The target is the transcription termination/antitermination protein NusG from Bacteroidota.

Target sequence: MADSNVKKWYVVRAVSGQENKVKAYIESEITRLGLEDYVEEVLVPTEKVIQIRNGKKINKERVYFPGYIMIKANIAGEVTHVIKSVTNVIGFLGEVKGGDPVPLRQSEVNRMLGKVDELSVKTDNVVIPFTLGETVKVIDGPFNGFNGSVEKINEEKRKLEVMVKIFGRKTPLELSYMQVEKI

Starting binder: GEHLSEEEKRILELLERNIDEIVKYLKKELSPEEFDKLIKIIKKSSNPYNVLRILMAILPDDPKLQKILSKAKHHERVIRRFVRQLVERMEQ

Nothing here was measured: every structure and every outcome is a prediction.

The first candidate makes two mutations in the binder, S45V and V83N. S45 sits in a loop and grazes target P142, while V83, in helix 5, has no lasting contact with the target. The pair is predicted to be advantageous and becomes the running best. V45 lightly touches both target P142 and F143, and N83 stays out of the interface. A greasy side chain may suit those two rings better than a hydroxyl, though either mutation could be responsible.

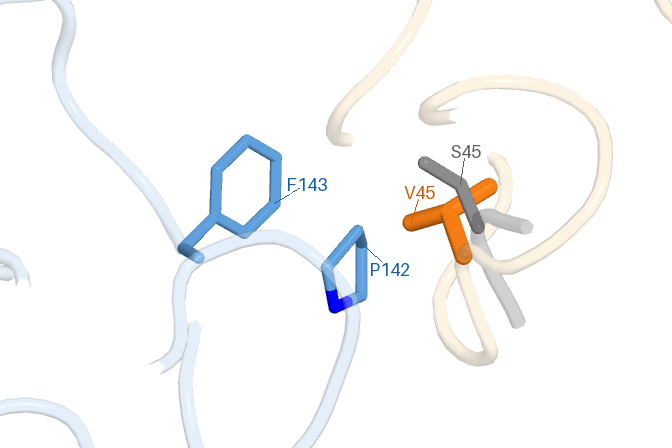
S45V beside target P142 and F143, with the old side chain gray, the new one orange and target residues blue. Only one of the repeated predictions is pictured each time, with dashes for its possible hydrogen bonds; the text counts only contacts that most of the models share.

Next come R53Q and A57L, both in helix 3. R53 skims the target strand from T171 to E174, and A57 rests on target T171. The result is computed to be strongly unfavorable. Q53 hydrogen-bonds to the backbone of target P172, L57 keeps the T171 contact, and binder I54 reaches target F167. Leucine may be too bulky where alanine lay against the strand, but the contacts alone don't explain the loss.

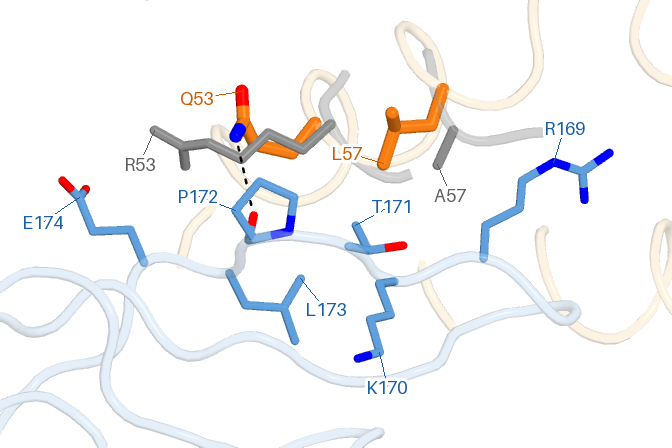
R53Q and A57L along target R169 to E174.

Another candidate combines K9E, V45S, R53M and I58V. K9 is off the interface in helix 1, V45 and R53 make their light contacts, and I58, in helix 3, leans on target R169. The set is predicted to be tolerated, with no real gain, so the running best stands. M53 settles against target P172, binder Y49 and I54 pick up target E174 and F167 respectively, and V58 still meets R169. S45 loses target F143, so small gains and losses may cancel.

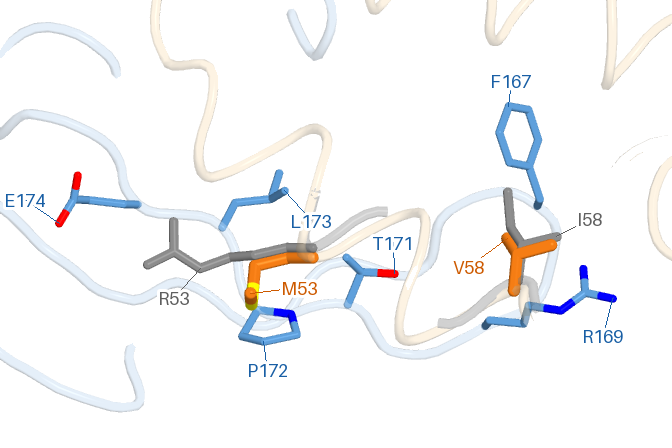
R53M and I58V near target F167, R169 and T171 to E174.

K37L, K44M, V45F and I58E arrive together. In helix 2, K37 lies against target F167 and K44 against P142; V45 brushes target P142 and F143, and I58 meets R169. The combination is predicted to be severely damaging, and the binder can no longer be placed reliably. Phenylalanine may crowd the loop, or glutamate may be a poor substitute for a hydrophobic residue, even beside an arginine.

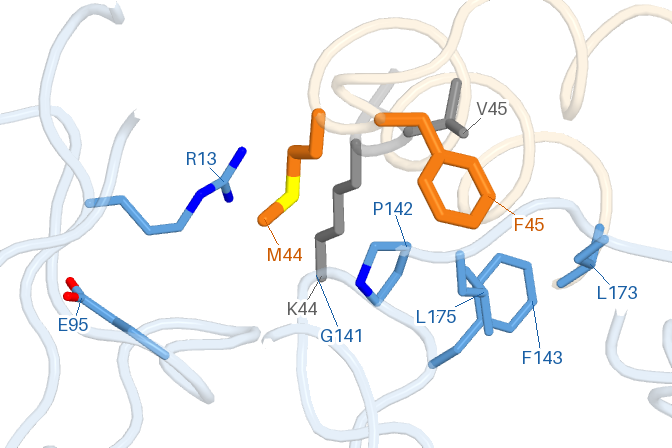
V45F and K44M amid target residues including P142, F143 and L173.

The following candidate pairs S46M with I58V. Loop residue S46 just reaches target R13 and Q179, while I58 rests on R169. This is computed to be unfavorable. M46 presses against target R13, V58 keeps its contact, and binder I54 adds target F167. Since I58V was part of a tolerated set, suspicion falls on methionine, which may suit these polar neighbors less well than serine.

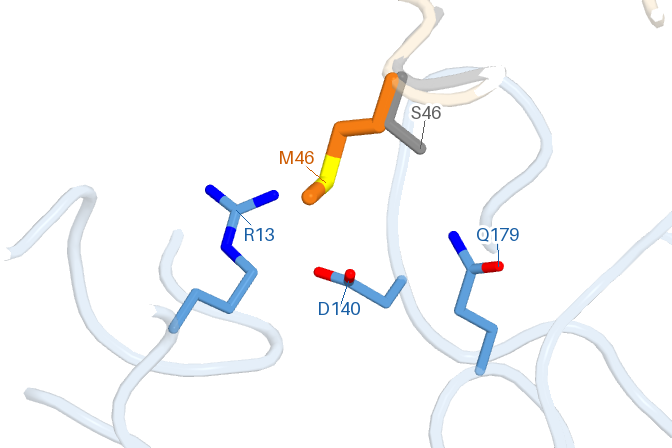
S46M with target R13, D140 and Q179.

A57Q and I58D change the neighboring helix 3 residues that touch target T171 and R169. The prediction is heavily damaging, with no trustworthy arrangement of the complex. Both mutations replace hydrocarbon with polar groups, which are probably costly to bury here. As with glutamate, an acid at 58 brings no rescue despite the nearby arginine.

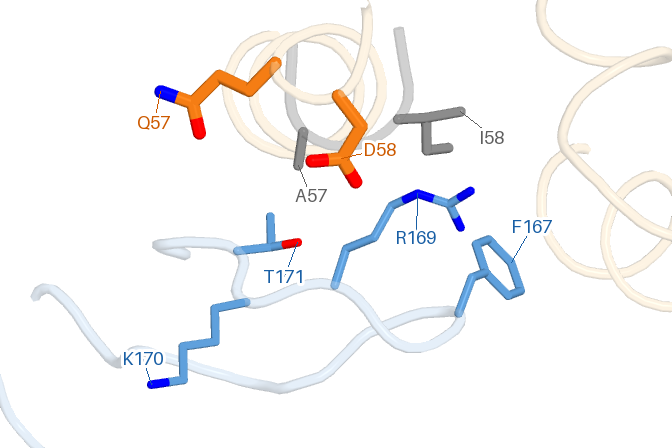
A57Q and I58D, laid onto the earlier design's pose, with target F167, R169, K170 and T171.

In helix 2, E34I and L38Y replace two residues that flank target F167. Together they are computed to be highly unfavorable. Both new side chains still touch that ring, and binder V45 sits more firmly on target F143, but binder L30 loses F167. The larger tyrosine may disturb a cluster that already fits closely.

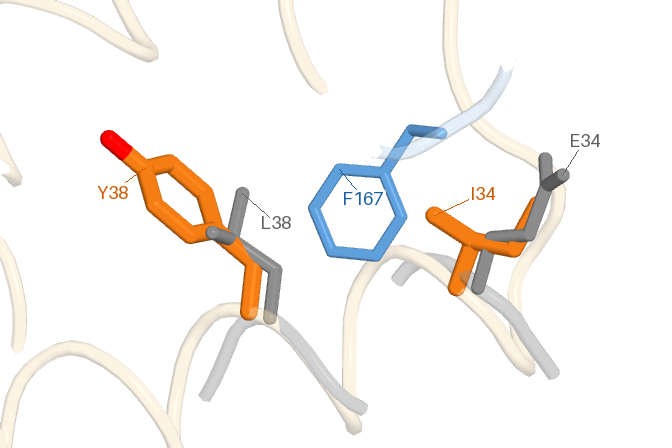
E34I and L38Y around target F167.

N50Y and I54F put aromatic rings into helix 3. N50 lies against target L173 and hydrogen-bonds to the backbone of E174, while I54 nestles against target F143 and I166. A large predicted penalty follows, and the binder's position becomes uncertain. Tyrosine lacks the amide that made the hydrogen bond, and phenylalanine probably overfills the space that isoleucine occupied.

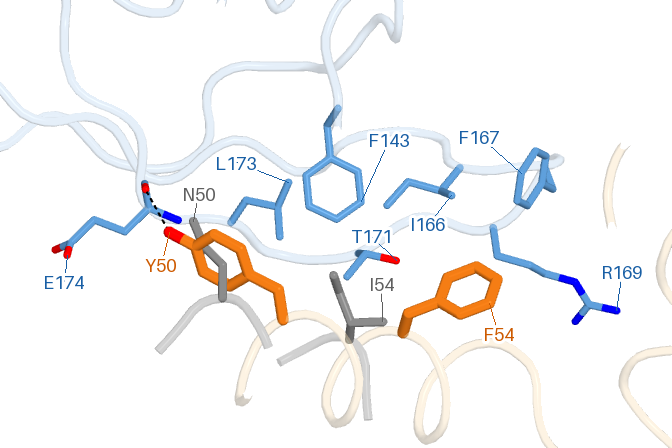
N50Y and I54F facing target residues including F143, I166, L173 and E174.

The next candidate carries K44A, V45S, V51T and H74G. K44 and V45 adjoin target P142, with V45 also grazing F143; V51 in helix 3 and H74 in a loop make no regular target contact. The set is predicted to be damaging. A44 keeps P142, and S45 again loses F143. So small a shift explains little, and the mutations at 51 and 74 may instead unsettle the binder's own fold.

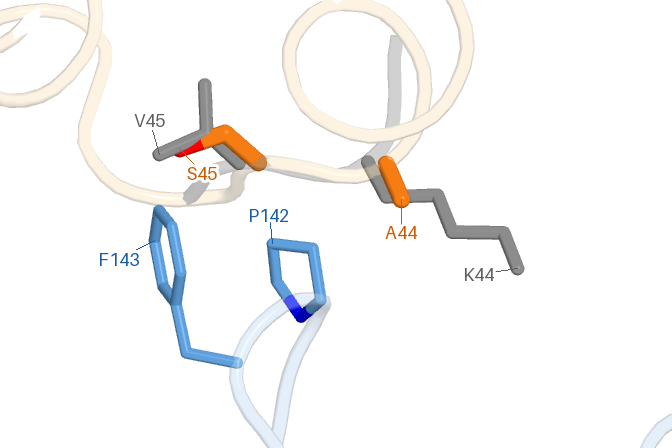
K44A and V45S next to target P142 and F143.

E34Y, K37V, N47T and R53H span much of the interface. E34 and K37 contact target F167, loop residue N47 hydrogen-bonds to both the backbone and side chain of target E174, and R53 skims the same strand. The outcome is computed to be very unfavorable. Y34 and V37 retain F167, and H53 both rests on target P172 and bonds to its backbone. However, T47 touches E174 without hydrogen bonding, and binder A57 loses target T171. The missing asparagine bonds are a plausible cause, though not an isolated one.

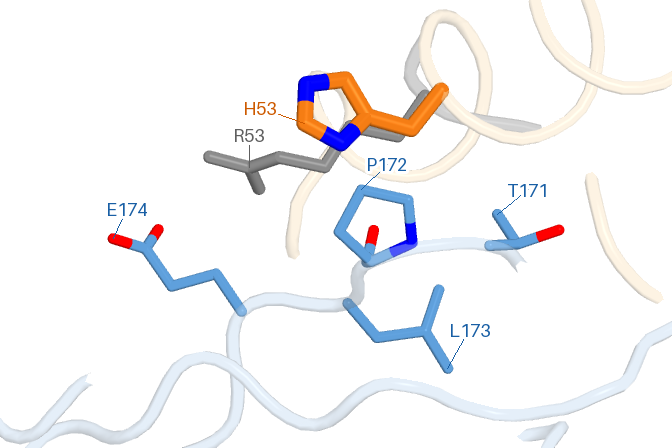
R53H beside target T171 to E174.

Then come E34Q, I41P, K44L and I58T. E34 meets target F167, I41 in helix 2 covers target P142 and F143, K44 touches P142, and I58 touches target R169. These mutations are predicted to be deeply damaging, leaving no dependable model of the complex. Proline is a natural suspect, since it removes a backbone hydrogen bond donor from a helix that carries many contacts.

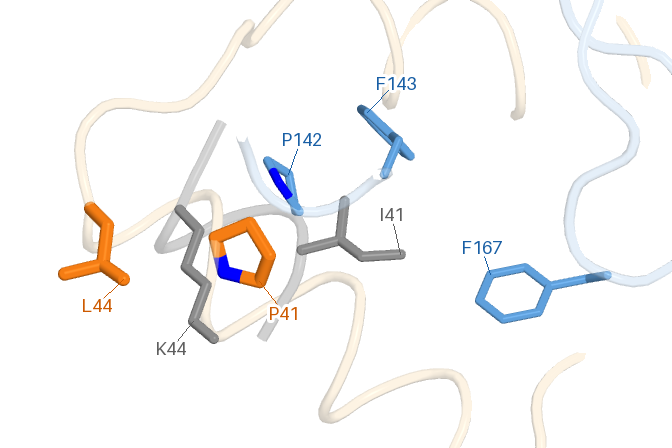
I41P and K44L, laid onto the earlier design's pose, with target P142, F143 and F167.

G1S, K44A, R53M and P60A form another candidate. G1 and P60 are loop residues with no persistent target contact, K44 lies on target P142, and R53 skims target T171 to E174. This set is computed to be favorable, and all four mutations enter the running best. A44 preserves the P142 contact, M53 fits against target P172, and binder Y49 again gains target E174. Methionine's flexible, nonpolar chain plausibly suits the proline ring. Still, K44A and R53M each appeared earlier in sets that brought no gain, so neither can claim the credit alone.

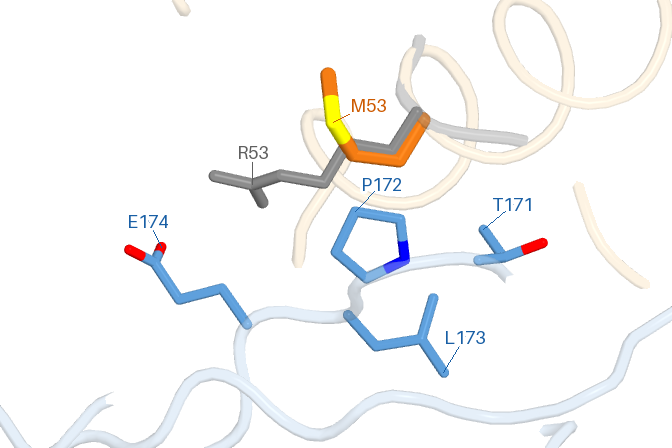
R53M against target T171, P172, L173 and E174.

E29R and L30S alter the end of helix 1 and the loop after it. E29 forms a salt bridge and a backbone hydrogen bond with target R169, and L30 leans on target F167. The pair is predicted to be damaging. R29 keeps the backbone bond but loses the salt bridge, and S30 lets go of F167. Like charges side by side and a lost hydrophobic contact could both contribute.

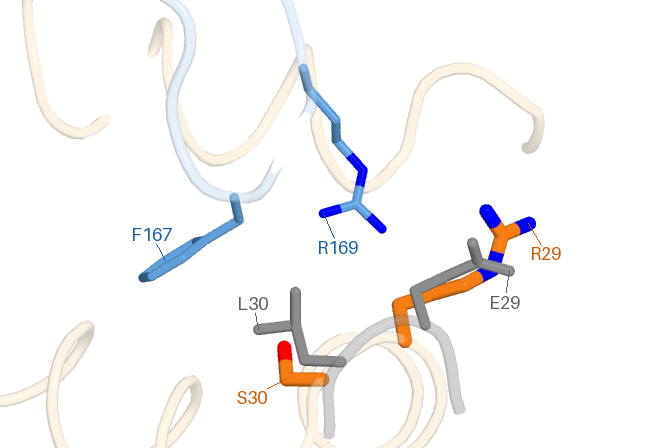
E29R and L30S near target F167 and R169.

A further candidate brings E29L, L38H, A44P and M53L. The original residues engage target R169, F167, P142 and P172, respectively. The computed effect is sharply unfavorable, and no convincing bound arrangement emerges. Leucine cannot form the salt bridge, histidine adds polarity to a hydrophobic cluster, and proline may distort helix 2, so there are several possible causes.

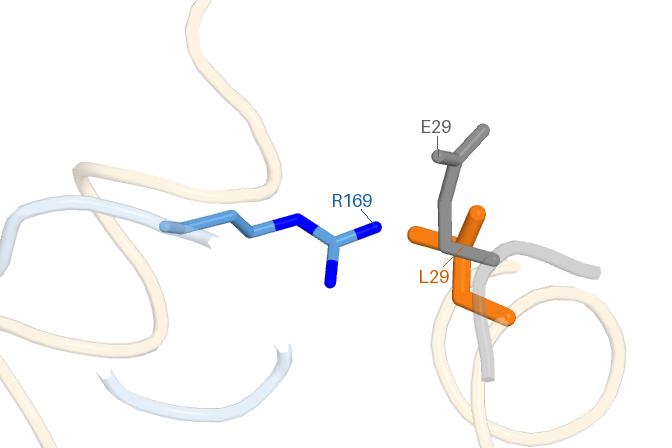
E29L, laid onto the earlier design's pose, with target R169.

I41G and V45I change two residues on the same patch. I41 now contacts target P142, F143 and F167, while V45 brushes the first two. The exchange is predicted to be damaging. I45 sits more snugly on P142 and F143, but G41 keeps only a glancing contact with P142. The larger loop residue apparently cannot make up for the missing side chain at 41, and glycine may also loosen the helix.

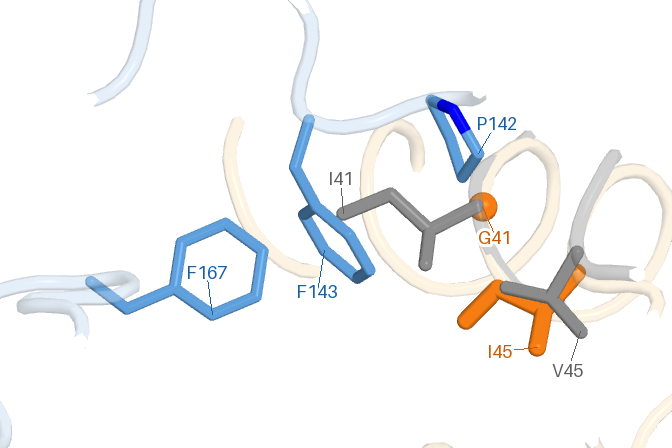
I41G and V45I with target P142, F143 and F167.

The best design overall carries G1S, K44A, S45V, R53M, P60A and V83N. It is predicted to be strongly advantageous relative to the start, and its interface is modelled with confidence.

Final binder: SEHLSEEEKRILELLERNIDEIVKYLKKELSPEEFDKLIKIIKAVSNPYNVLMILMAILADDPKLQKILSKAKHHERVIRRFNRQLVERMEQ

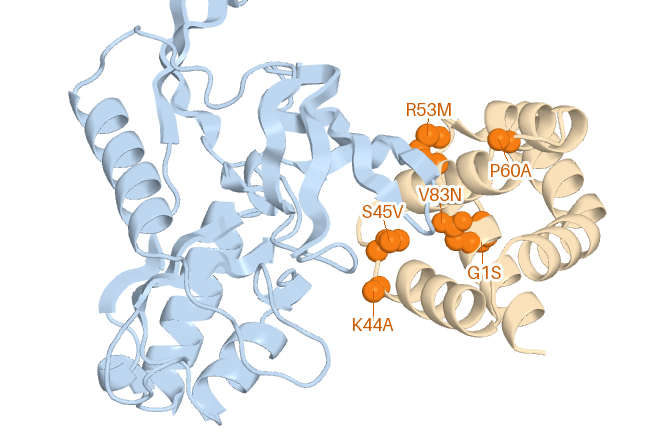
The final complex, with the target pale blue, the binder pale orange and side chains that differ from the start as orange spheres.

The predictions favor a binder that covers this target's hydrophobic residues with closely fitting, mostly aliphatic side chains. Binder L30 and L38, helped by E34 and K37, surround target F167. Isoleucine at 41 spans target P142, F143 and F167, and isoleucine at 54 meets target F143, I166 and T171. The best design also has A44 and V45 by target P142, M53 on P172, a small A57 on T171 and a nonpolar I58 against R169.

Around these contacts, the predictions favor keeping specific polar partners: binder E29 for target R169, asparagines at 47 and 50 for target E174, and S46, which hydrogen-bonds to target R13 in the final model. They argue against prolines or glycine in helix 2, aromatic rings at 34, 38, 45, 50 or 54, larger residues at 57, and acidic or polar residues at 58. Each of those warnings comes from mutations made in combination, so it is a guide rather than a verdict on any single residue.